# Substitutions in an antibody Fv against HapK

The binder covered a patch of helix and loop on HapK, a REDY-like protein from Pseudomonadota. This surface mixed amide and acidic side chains with a hydrophobic area beside a strand.

Target sequence: MSAKTIIVFFNLKSTTDESQYLQWAKESDLPTVNTLSSVSSFEVFKGISIFGQDKPSPWDYFEVIHIDSADAFLNDIQTDEMQKIVEQFQSFAEDAHFIVTENILTA

Starting Fv, numbered sequentially along each chain: VH: EVQLVESGGGLVQPKGSLKLSCAASGFNFLFVAMNWVRQAPGKGLEWVARIINGLEGIVTYYADSVKDRFTISRDDSQSMLYLQMNNLKTEDTAMYYCVRGLFSYWGQGTSVTVSS VL: DIQMTQSPASLSASVGETVTITCRASGNIKNKLAWFQQKQGKSPQLLVYNANKLADGVPSRFSGSGSGTQYSLKINSLQPEDFGSYYCQHHDDPPFTFGGGTKLEIK

Structure prediction before any mutation:
């Protein structure tokens, strides 16, 4: 019932090979999370720059996860498969922030 | 490796109280639902309680048989699960298991005996 | 609350035989059904979740099936280590009730 959007900001660890992270994300993270019945979409964005400034993005990557039901999502991630995905993400990333948001204004 | 270690069981008189603990390791405790399941001697399994960090705060669930007498809680900074049991009855006598998530990992259990 | 009716209550079979244990739910549990094995003096172990998905490390001779209110656990080519008690459980909405159990004895 309670739709949410989780926005994740993170950097790769200095020891992470970016091509290995991207391959894992493409082959494991995105397919697994996008098949969860509680997830309507899951996308990964590469930080490029601060708009209007000659400065790099303060974060390497952003994730946007649209969730149809909070309770269903919390149950979907309790499987051993999803717990493994979470652990693998943590092996690549540092300084990750998981921000729970709600769409309160829409056209 | 996932490990769940229960403690705090023992012999207690009816109407007494007891607090069970479960030390968890080998996984990210914060994102995981935790449960207590019990088994009376020679009997089947009975789910007791569940706690999960929801998107807008902690959510708890209890079996009707223990509601208002038992309180499940967690300390995420220490990866600890607890069960506070008050007003104990002889029918609460059981092995109590700490159980992760969708019941994929079980501890060894801690024994609670409620007897006068 | 959903009641789980498990049958048979006890079962004897020889090594090499195929056995089936059944579980009926009093209402639709949306395939959110698990099977557990418990050997004497040990903690239960998850065999199957979501009706037909094998847990990690479980031999392929175990299989789950069913939908709606009717579910089964099948053990092909029974081995000596398979004796013990088996329980079904729904994991849709709390309370997460268990079946009464099936004691499997090897002839």
């Amino acid at each position: 019932m309670s739709a949410k959007t989780i926005i994740v900001f993170f950097n790769l660890k200095s020891t992470t090979d970016e091509s290995q992270y991207l391959q894992w994300a493409k082959e494991s993270d995105l397919p697994t999370v996008n098949t969860l019945s509680s997830v309507s979409s899951f996308e990964v964005f590469k930080g490029i720059s601060i708009f209007g400034q000659d400065k790099p993005s303060p974060w390497d990557y952003f994730e946007v996860i649209h969730i149809d039901s909070a309770d269903a999502f919390l149950n979907d991630i309790q499987t051993d498969e999803m717990q493994k995905i979470v652990e693998q993400f943590q092996s690549f990333a540092e300084d990750a922030h998981f921000i729970v948001t709600e769409n309160i204004l829409t056209a | 490796e996932v490990q769940l270690v229960e403690s705090g069981g023992g012999l207690v008189q009816p109407k007494g109280s007891l607090k069970l603990s479960c030390a968890a390791s080998g996984f990210n405790f914060l994102f995981v639902a935790m449960n207590w399941v019990r088994q009376a001697p020679g009997k089947g399994l009975e789910w007791v309680a569940r706690i999960i960090n929801g998107l807008e705060g902690i959510v708890t669930y209890y079996a009707d048989s223990v509601k208002d007498r038992f309180t499940i809680s967690r300390d995420d900074s220490q990866s600890m699960l607890y069960l506070q049991m008050n007003n104990l009855k002889t029918e609460d006598t059981a092995m109590y298991y700490c159980v992760r998530g969708l019941f994929s990992y079980w501890g060894q259990g801690t024994s609670v005996t409620v007897s006068s | 609350d959903i009641q789980m009716t498990q049958s048979p209550a006890s079962l004897s079979a020889s090594v090499g035989e195929t056995v089936t244990i059944t579980c009926r739910a009093s209402g639709n549990i949306k395939n959110k059904l698990a099977w557990f094995q418990q050997k004497q003096g040990k903690s239960p172990q998850l065999l199957v979740y979501n009706a037909n998905k094998l847990a990690d490390g479980v031999p392929s001779r175990f299989s789950g099936s069913g939908s709606g209110t009717q579910y089964s656990l099948k053990i092909n080519s029974l081995q000596p280590e398979d004796f013990g008690s088996y329980y079904c459980q729904h994991h849709d909405d709390p309370p997460f009730t268990f079946g009464g159990g099936t004691k499997l004895e090897i002839k």

All structures and binding changes were computed predictions, not measurements. Each mutant was made from and compared with the template, the best design up to that point, and its substitutions were kept only if it became the new template.

## Mutant 1: heavy-chain L55F

Heavy-chain L55, in CDR-H2, lay against target K4, A70, L74 and V100. With L55F, the binder was predicted to grip the target more tightly, and this mutant became the template. The phenylalanine kept those neighbors and also reached target I6, I67 and F73, so its larger ring probably filled the hydrophobic area better.

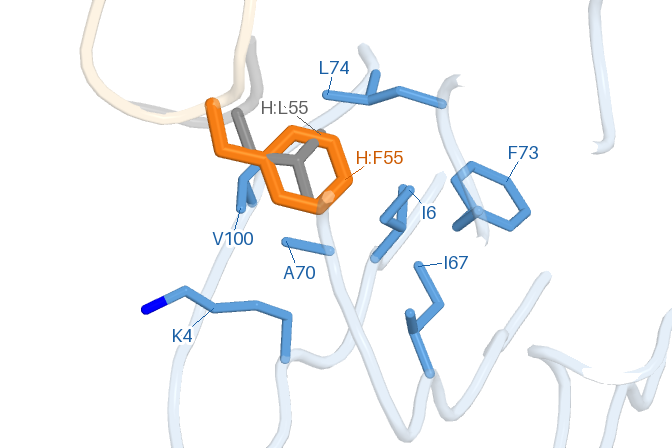
Heavy-chain L55F, with the old side chain gray, the new one orange and target K4, I6, I67, A70, F73, L74 and V100 blue. In every panel, a dashed line is a polar contact in that particular model; the text counts only contacts that most of the models share.

## Mutant 2: heavy-chain L102Y

Heavy-chain L102, in CDR-H3, rested on target Q78 and T79. Modeling suggested that, upon L102Y, the binder lost much of its affinity. The mutant could not be placed reliably on the target. A rigid, bulky ring may have been hard to accommodate against this loop.

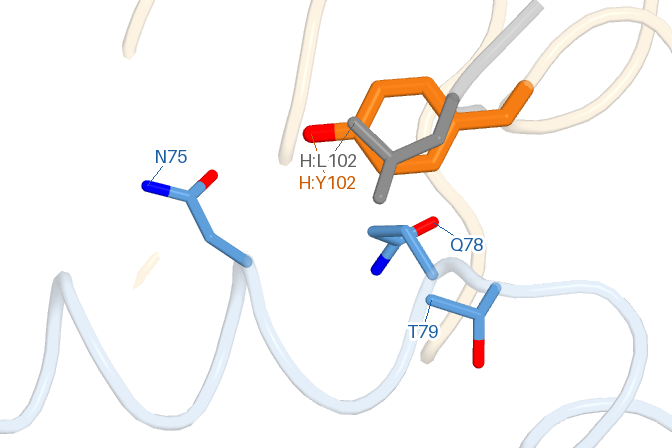
Heavy-chain L102Y beside target N75, Q78 and T79.

## Mutant 3: light-chain Y49Q

Light-chain Y49, a framework residue, leaned on target T79. Once Y49Q was introduced, the Fv was predicted to be neither a tighter nor a weaker binder. The glutamine only grazed target T79 and D80, while heavy-chain F31 picked up target F98. The tyrosine ring seemed dispensable.

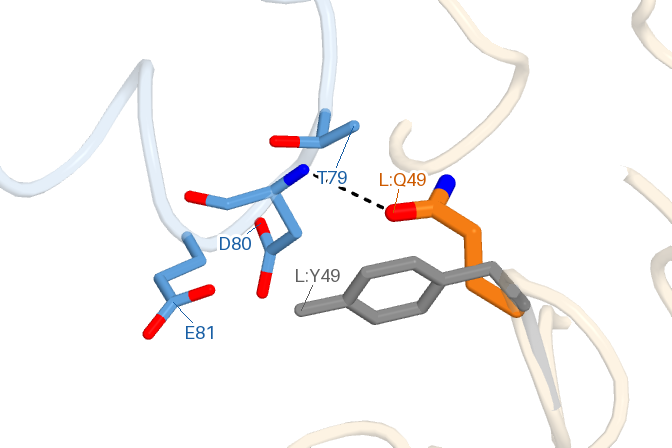
Light-chain Y49Q near target T79, D80 and E81.

## Mutant 4: heavy-chain F55M and G101N

Heavy-chain F55 occupied the hydrophobic area, and heavy-chain G101 skimmed target Q78 and Q83. With F55M and G101N together, the complex was expected to form less readily. The methionine gave up target I6 and L74. The asparagine met target Q78 and hydrogen-bonded to its backbone, but light-chain H91 lost its backbone bond to target N75. Either thinner packing or crowding of CDR-H3 could have been responsible.

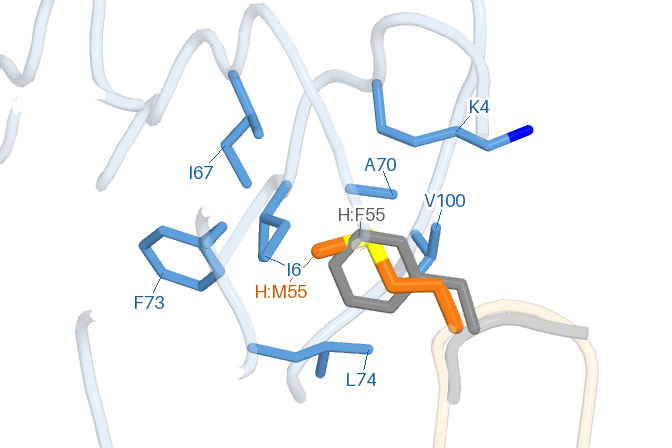
Heavy-chain F55M among target K4, I6, I67, A70, F73, L74 and V100.

## Mutant 5: light-chain N50D

Light-chain N50, in CDR-L2, made only glancing contact with target T79. After N50D, the binder was predicted to hold the target about as tightly as the template did. The aspartate found no lasting partner, and light-chain K53 lost a salt bridge to target E81. That edge of the interface apparently contributed little.

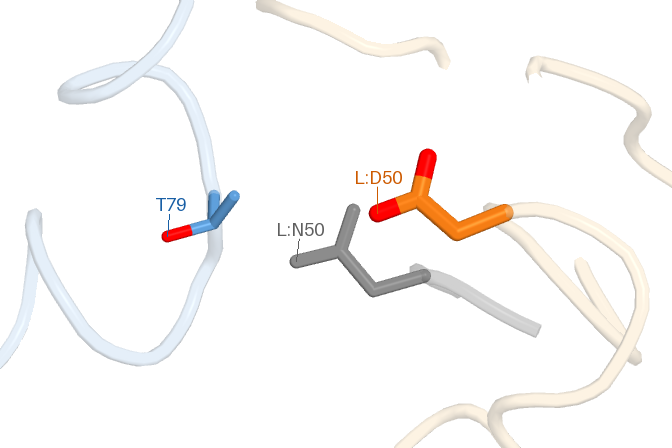
Light-chain N50D near target T79.

## Mutant 6: heavy-chain R50E

Heavy-chain R50 hydrogen-bonded to target N75. Modeling suggested that R50E cost the binder affinity. The glutamate made no persistent contact, and the bridge from light-chain K53 to target E81 disappeared again. Since mutant 5 had tolerated that loss, the likelier causes were the missing arginine bond and a new negative charge facing an acidic surface.

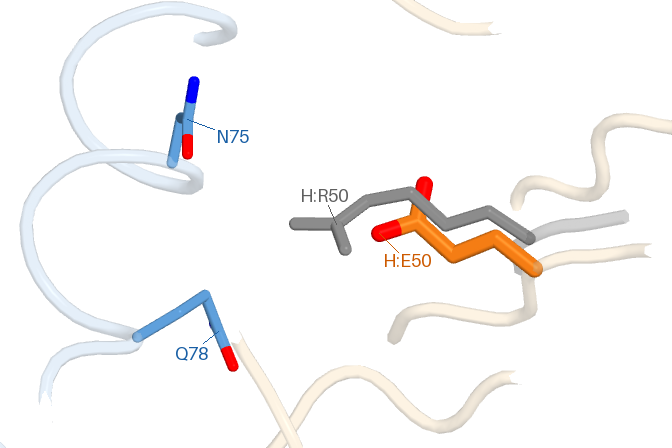
Heavy-chain R50E near target N75 and Q78.

## Mutant 7: heavy-chain A33E

Heavy-chain A33, in CDR-H1, sat against target Q78 and hydrogen-bonded to it through its own backbone. Once A33E was introduced, the Fv became a far weaker binder in the model, with no dependable binding orientation. So close an approach probably left no room for a long, charged side chain.

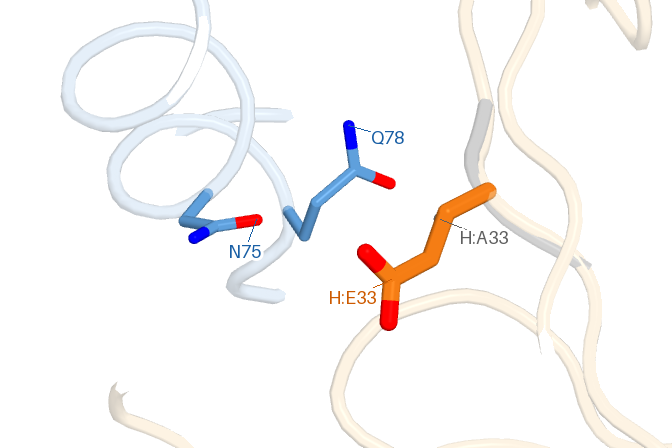
Heavy-chain A33E beside target N75 and Q78.

## Mutant 8: heavy-chain N28S

Heavy-chain N28 just brushed target Q90. With N28S, the complex was expected to form as readily as before. The serine hydrogen-bonded to target Q90, and heavy-chain F31 met target F98. A bond at the rim may have gained little because water could satisfy the same groups.

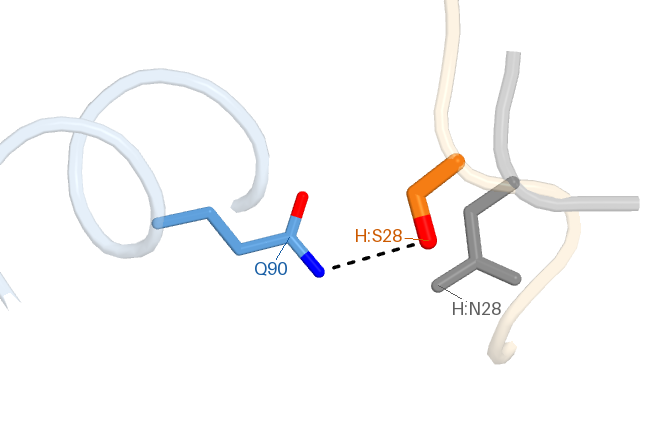
Heavy-chain N28S beside target Q90.

## Mutant 9: heavy-chain F31K

Heavy-chain F31 hydrogen-bonded to target Q78 through its backbone. Once F31K was made, the binder was predicted to grip more tightly, and this mutant became the template.

The Fv had settled into a different position. The lysine lay along target Q83 and bonded to it through its backbone. Heavy-chain A33 traded its earlier contacts with target Q78 for a backbone-to-backbone hydrogen bond, the backbone of heavy-chain N53 also engaged that glutamine, and heavy-chain I52 moved from target L74 to N75. The gain probably came from this whole rearrangement, as the lysine showed no salt bridge.

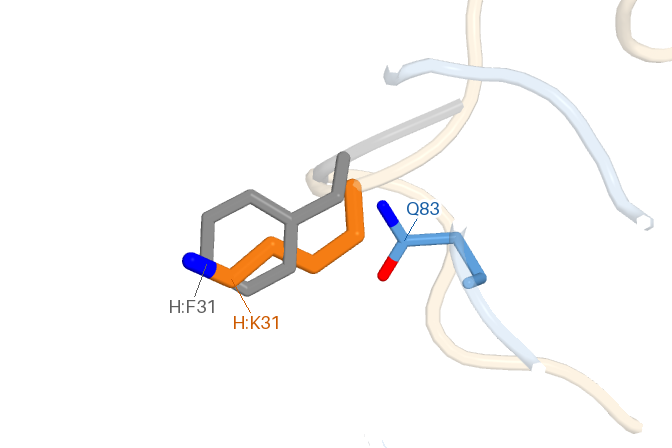
Heavy-chain F31K beside target Q83, with the old binder superimposed on the new pose.

## Mutant 10: heavy-chain L102Y

In the repositioned template, heavy-chain L102 rested on target T79. Modeling suggested that, upon L102Y, affinity fell steeply. As in mutant 2, no trustworthy complex emerged, so the new arrangement seemed no more welcoming to the ring.

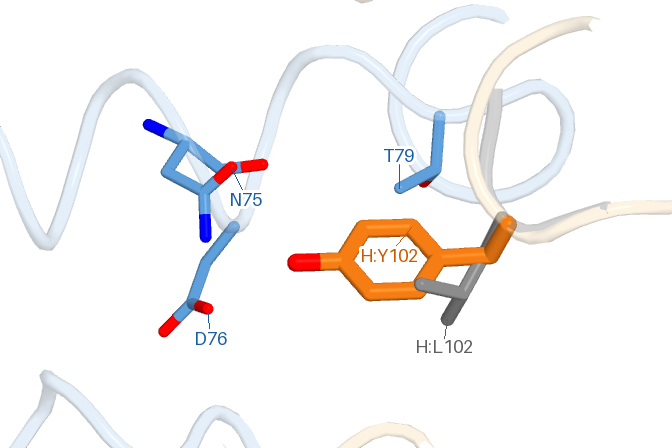
Heavy-chain L102Y near target N75, D76 and T79, with the mutant superimposed on the earlier design's pose.

## Mutant 11: heavy-chain F55Y

Heavy-chain F55 now contacted target A70 and V100, with its backbone bonded to target D71. F55Y left the Fv neither a tighter nor a weaker predicted binder. The tyrosine kept these contacts and added target L74, while heavy-chain S104 nestled against target D80. The shared aromatic ring probably mattered more than the hydroxyl.

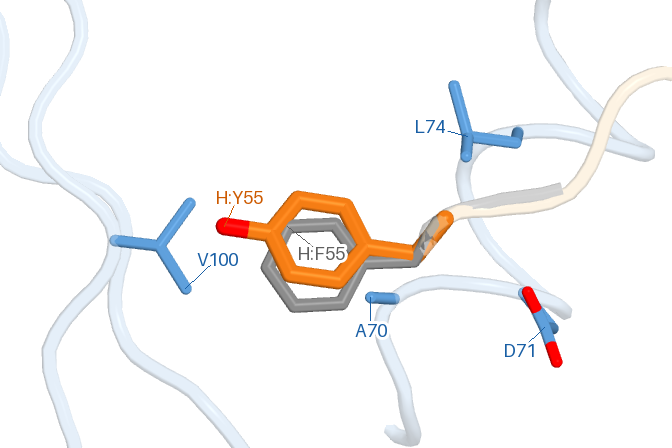
Heavy-chain F55Y among target A70, D71, L74 and V100.

## Mutant 12: heavy-chain L102Q

Heavy-chain L102 still lay against target T79. With L102Q, the complex was expected to form about as readily as the template's. The glutamine kept that contact, and heavy-chain R50 gained a bond to the backbone of target N75. Tolerance of a polar side chain suggested that tyrosine's difficulty had been size or shape.

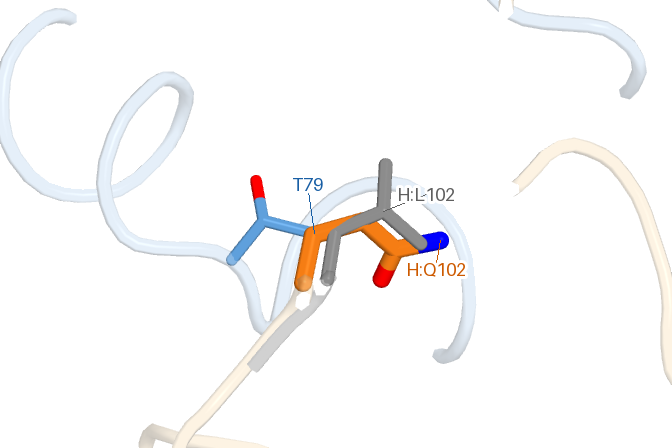
Heavy-chain L102Q beside target T79.

## Mutant 13: heavy-chain F55K

The ring of heavy-chain F55 spanned target A70 and V100, and its backbone bonded to target D71. After F55K, the predicted grip was far looser. The lysine retained target A70 and the backbone bond but lost target V100. A charged, flexible chain was probably a poor replacement for a ring on this hydrophobic surface.

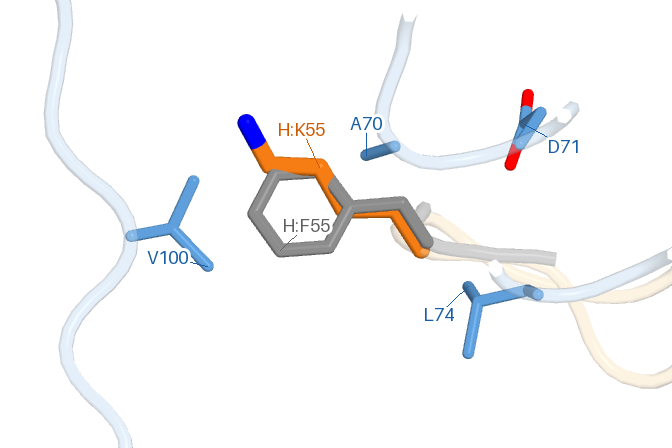
Heavy-chain F55K among target A70, D71, L74 and V100.

## Mutant 14: heavy-chain G101Q

Heavy-chain G101 lightly touched target Q78 and T79. Modeling suggested that G101Q caused a large loss of affinity, and the binder found no convincing placement. Glycine may have been needed for its small size or backbone freedom, which would also fit the decline of mutant 4 with asparagine here.

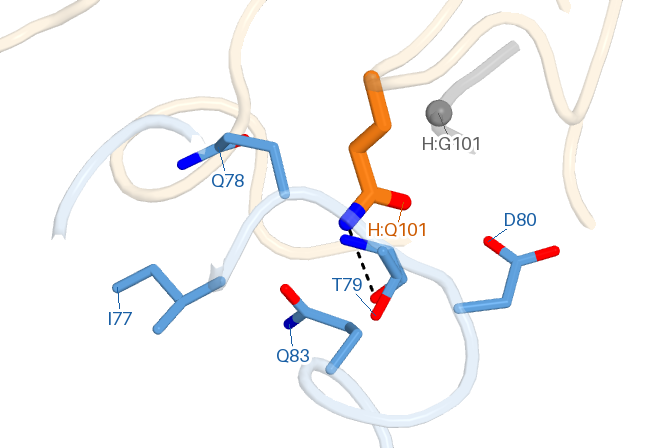
Heavy-chain G101Q beside target I77, Q78, T79, D80 and Q83.

## Mutant 15: heavy-chain K31H

Heavy-chain K31 lay along target Q83 and bonded to it through its backbone. Once K31H was introduced, the Fv became a much weaker binder in the model. It slid back toward the starting arrangement: the histidine backbone bonded to target Q78, heavy-chain A33 resumed its old contacts, and heavy-chain E56 bridged to target K4. The contacts gained in mutant 9 vanished. Lysine thus appeared to favor an arrangement that neither histidine nor phenylalanine supported.

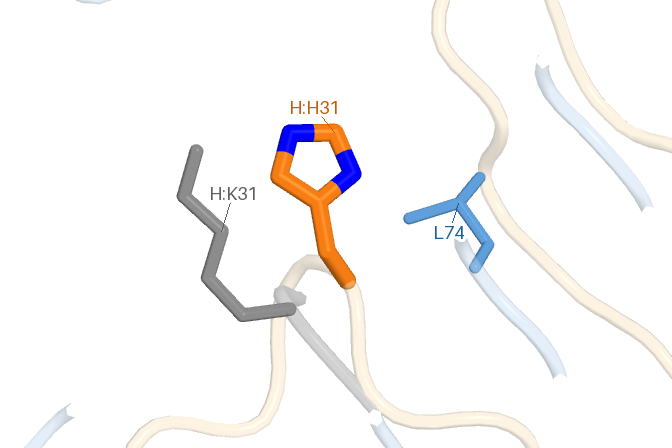
Heavy-chain K31H near target L74, with the old binder superimposed on the new pose.

## Mutant 16: heavy-chain N53D

The backbone of heavy-chain N53 hydrogen-bonded to target Q78. With N53D, the complex was expected to form far less readily. The aspartate made no stable contact and the Fv moved. Heavy-chain K31 left target Q83 for Q78, and heavy-chain A33 exchanged its backbone-to-backbone bond for its older contacts. Because the two side chains are nearly the same shape, the charge probably upset the arrangement.

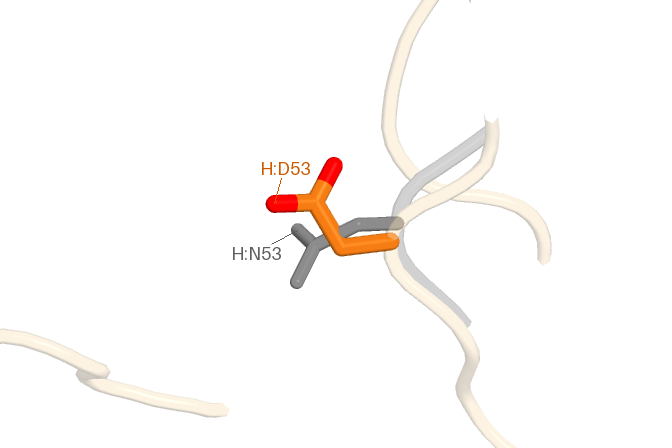
Heavy-chain N53D, with the old binder superimposed on the new pose and no target residue near enough to draw.

## Mutant 17: heavy-chain L102Y and light-chain D92L

Heavy-chain L102 touched target T79, and light-chain D92, in CDR-L3, hydrogen-bonded to target S37. Once both substitutions were made, the binder was predicted to grip more loosely than the template.

This time the tyrosine could be placed, lying against target D76 and T79 and bonding to D76, while the new leucine hardly reached target S37. Heavy-chain R50 and Y61 gained bonds to target N75 and heavy-chain I52 met target L74, but heavy-chain K31 lost its bond to target Q83. The decline was milder than with L102Y alone in mutant 10, hinting that D92L offset some of the tyrosine's cost.

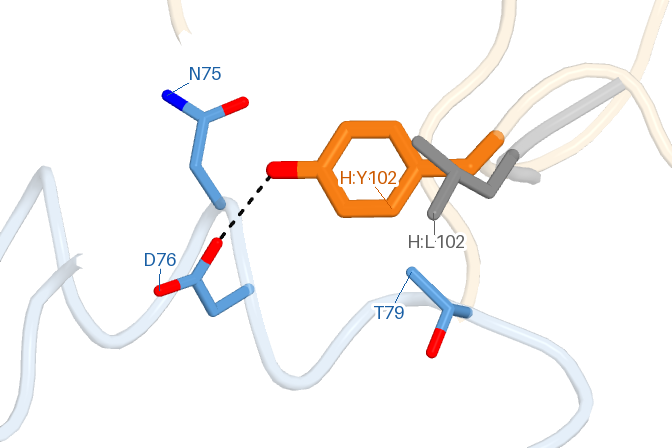
Heavy-chain L102Y beside target N75, D76 and T79.

## Mutant 18: heavy-chain V32M and light-chain D92L

Heavy-chain V32 only skirted target Q78, D80 and Q83, and light-chain D92 bonded to target S37. Modeling suggested that, upon V32M and D92L, the binder gained affinity, and this mutant became the template.

The methionine stretched across target Q78, T79 and D80, and the leucine settled against target S37. Heavy-chain A33 regained packing with target Q78 and heavy-chain R50 bonded to the backbone of target N75, although heavy-chain K31 lost its bond to target Q83. Fuller packing and removal of a negative charge were both plausible causes, but neither substitution was tested alone.

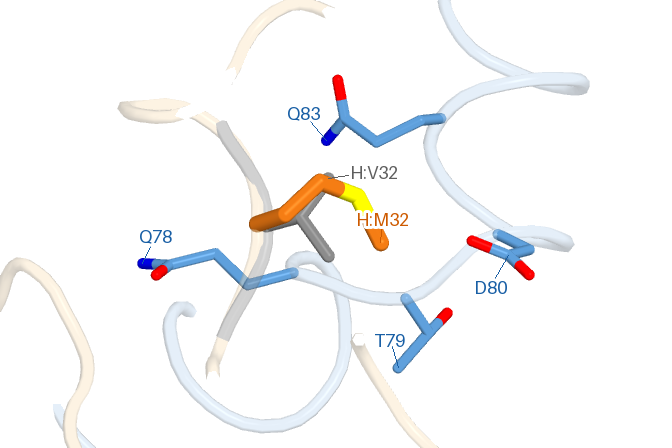
Heavy-chain V32M beside target Q78, T79, D80 and Q83.

## The resulting design

The best design overall was mutant 18, carrying heavy-chain F31K, V32M and L55F and light-chain D92L. It was predicted to bind far better than the starting Fv, with moderate confidence in the modeled interface.

Final sequence: VH: EVQLVESGGGLVQPKGSLKLSCAASGFNFLKMAMNWVRQAPGKGLEWVARIINGFEGIVTYYADSVKDRFTISRDDSQSMLYLQMNNLKTEDTAMYYCVRGLFSYWGQGTSVTVSS VL: DIQMTQSPASLSASVGETVTITCRASGNIKNKLAWFQQKQGKSPQLLVYNANKLADGVPSRFSGSGSGTQYSLKINSLQPEDFGSYYCQHHLDPPFTFGGGTKLEIK

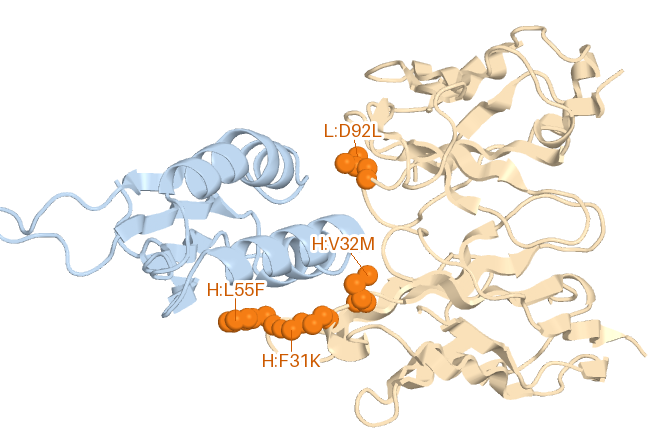
The final complex, with the target pale blue, the binder pale orange and side chains that differ from the start as orange spheres.

## What the predictions favored against HapK

The target's Q78–D80 stretch anchored the interface. Heavy-chain A33 and N53 bonded to Q78 through their backbones, M32 and L102 supplied packing, and R100 and S104 engaged D80 by a salt bridge and a hydrogen bond, though these last two were never varied. The predictions favored keeping heavy-chain positions 33 and 101 small and 53 uncharged, with leucine or glutamine at 102. Lysine was preferred at heavy-chain 31, apparently for its effect on the Fv's placement.

Target A70, L74 and V100 favored an aromatic ring at heavy-chain 55, and target N75 favored the hydrogen-bonding arginine at heavy-chain 50. Methionine at heavy-chain 32 and leucine at light-chain 92, against target S37, were supported as a pair. Substitutions at heavy-chain 28 and light-chain 49 and 50 made little difference.

The changes to avoid, according to the model, were all in the heavy chain: acidic residues at 33, 50 or 53, histidine at 31, lysine at 55, glutamine at 101 and tyrosine at 102.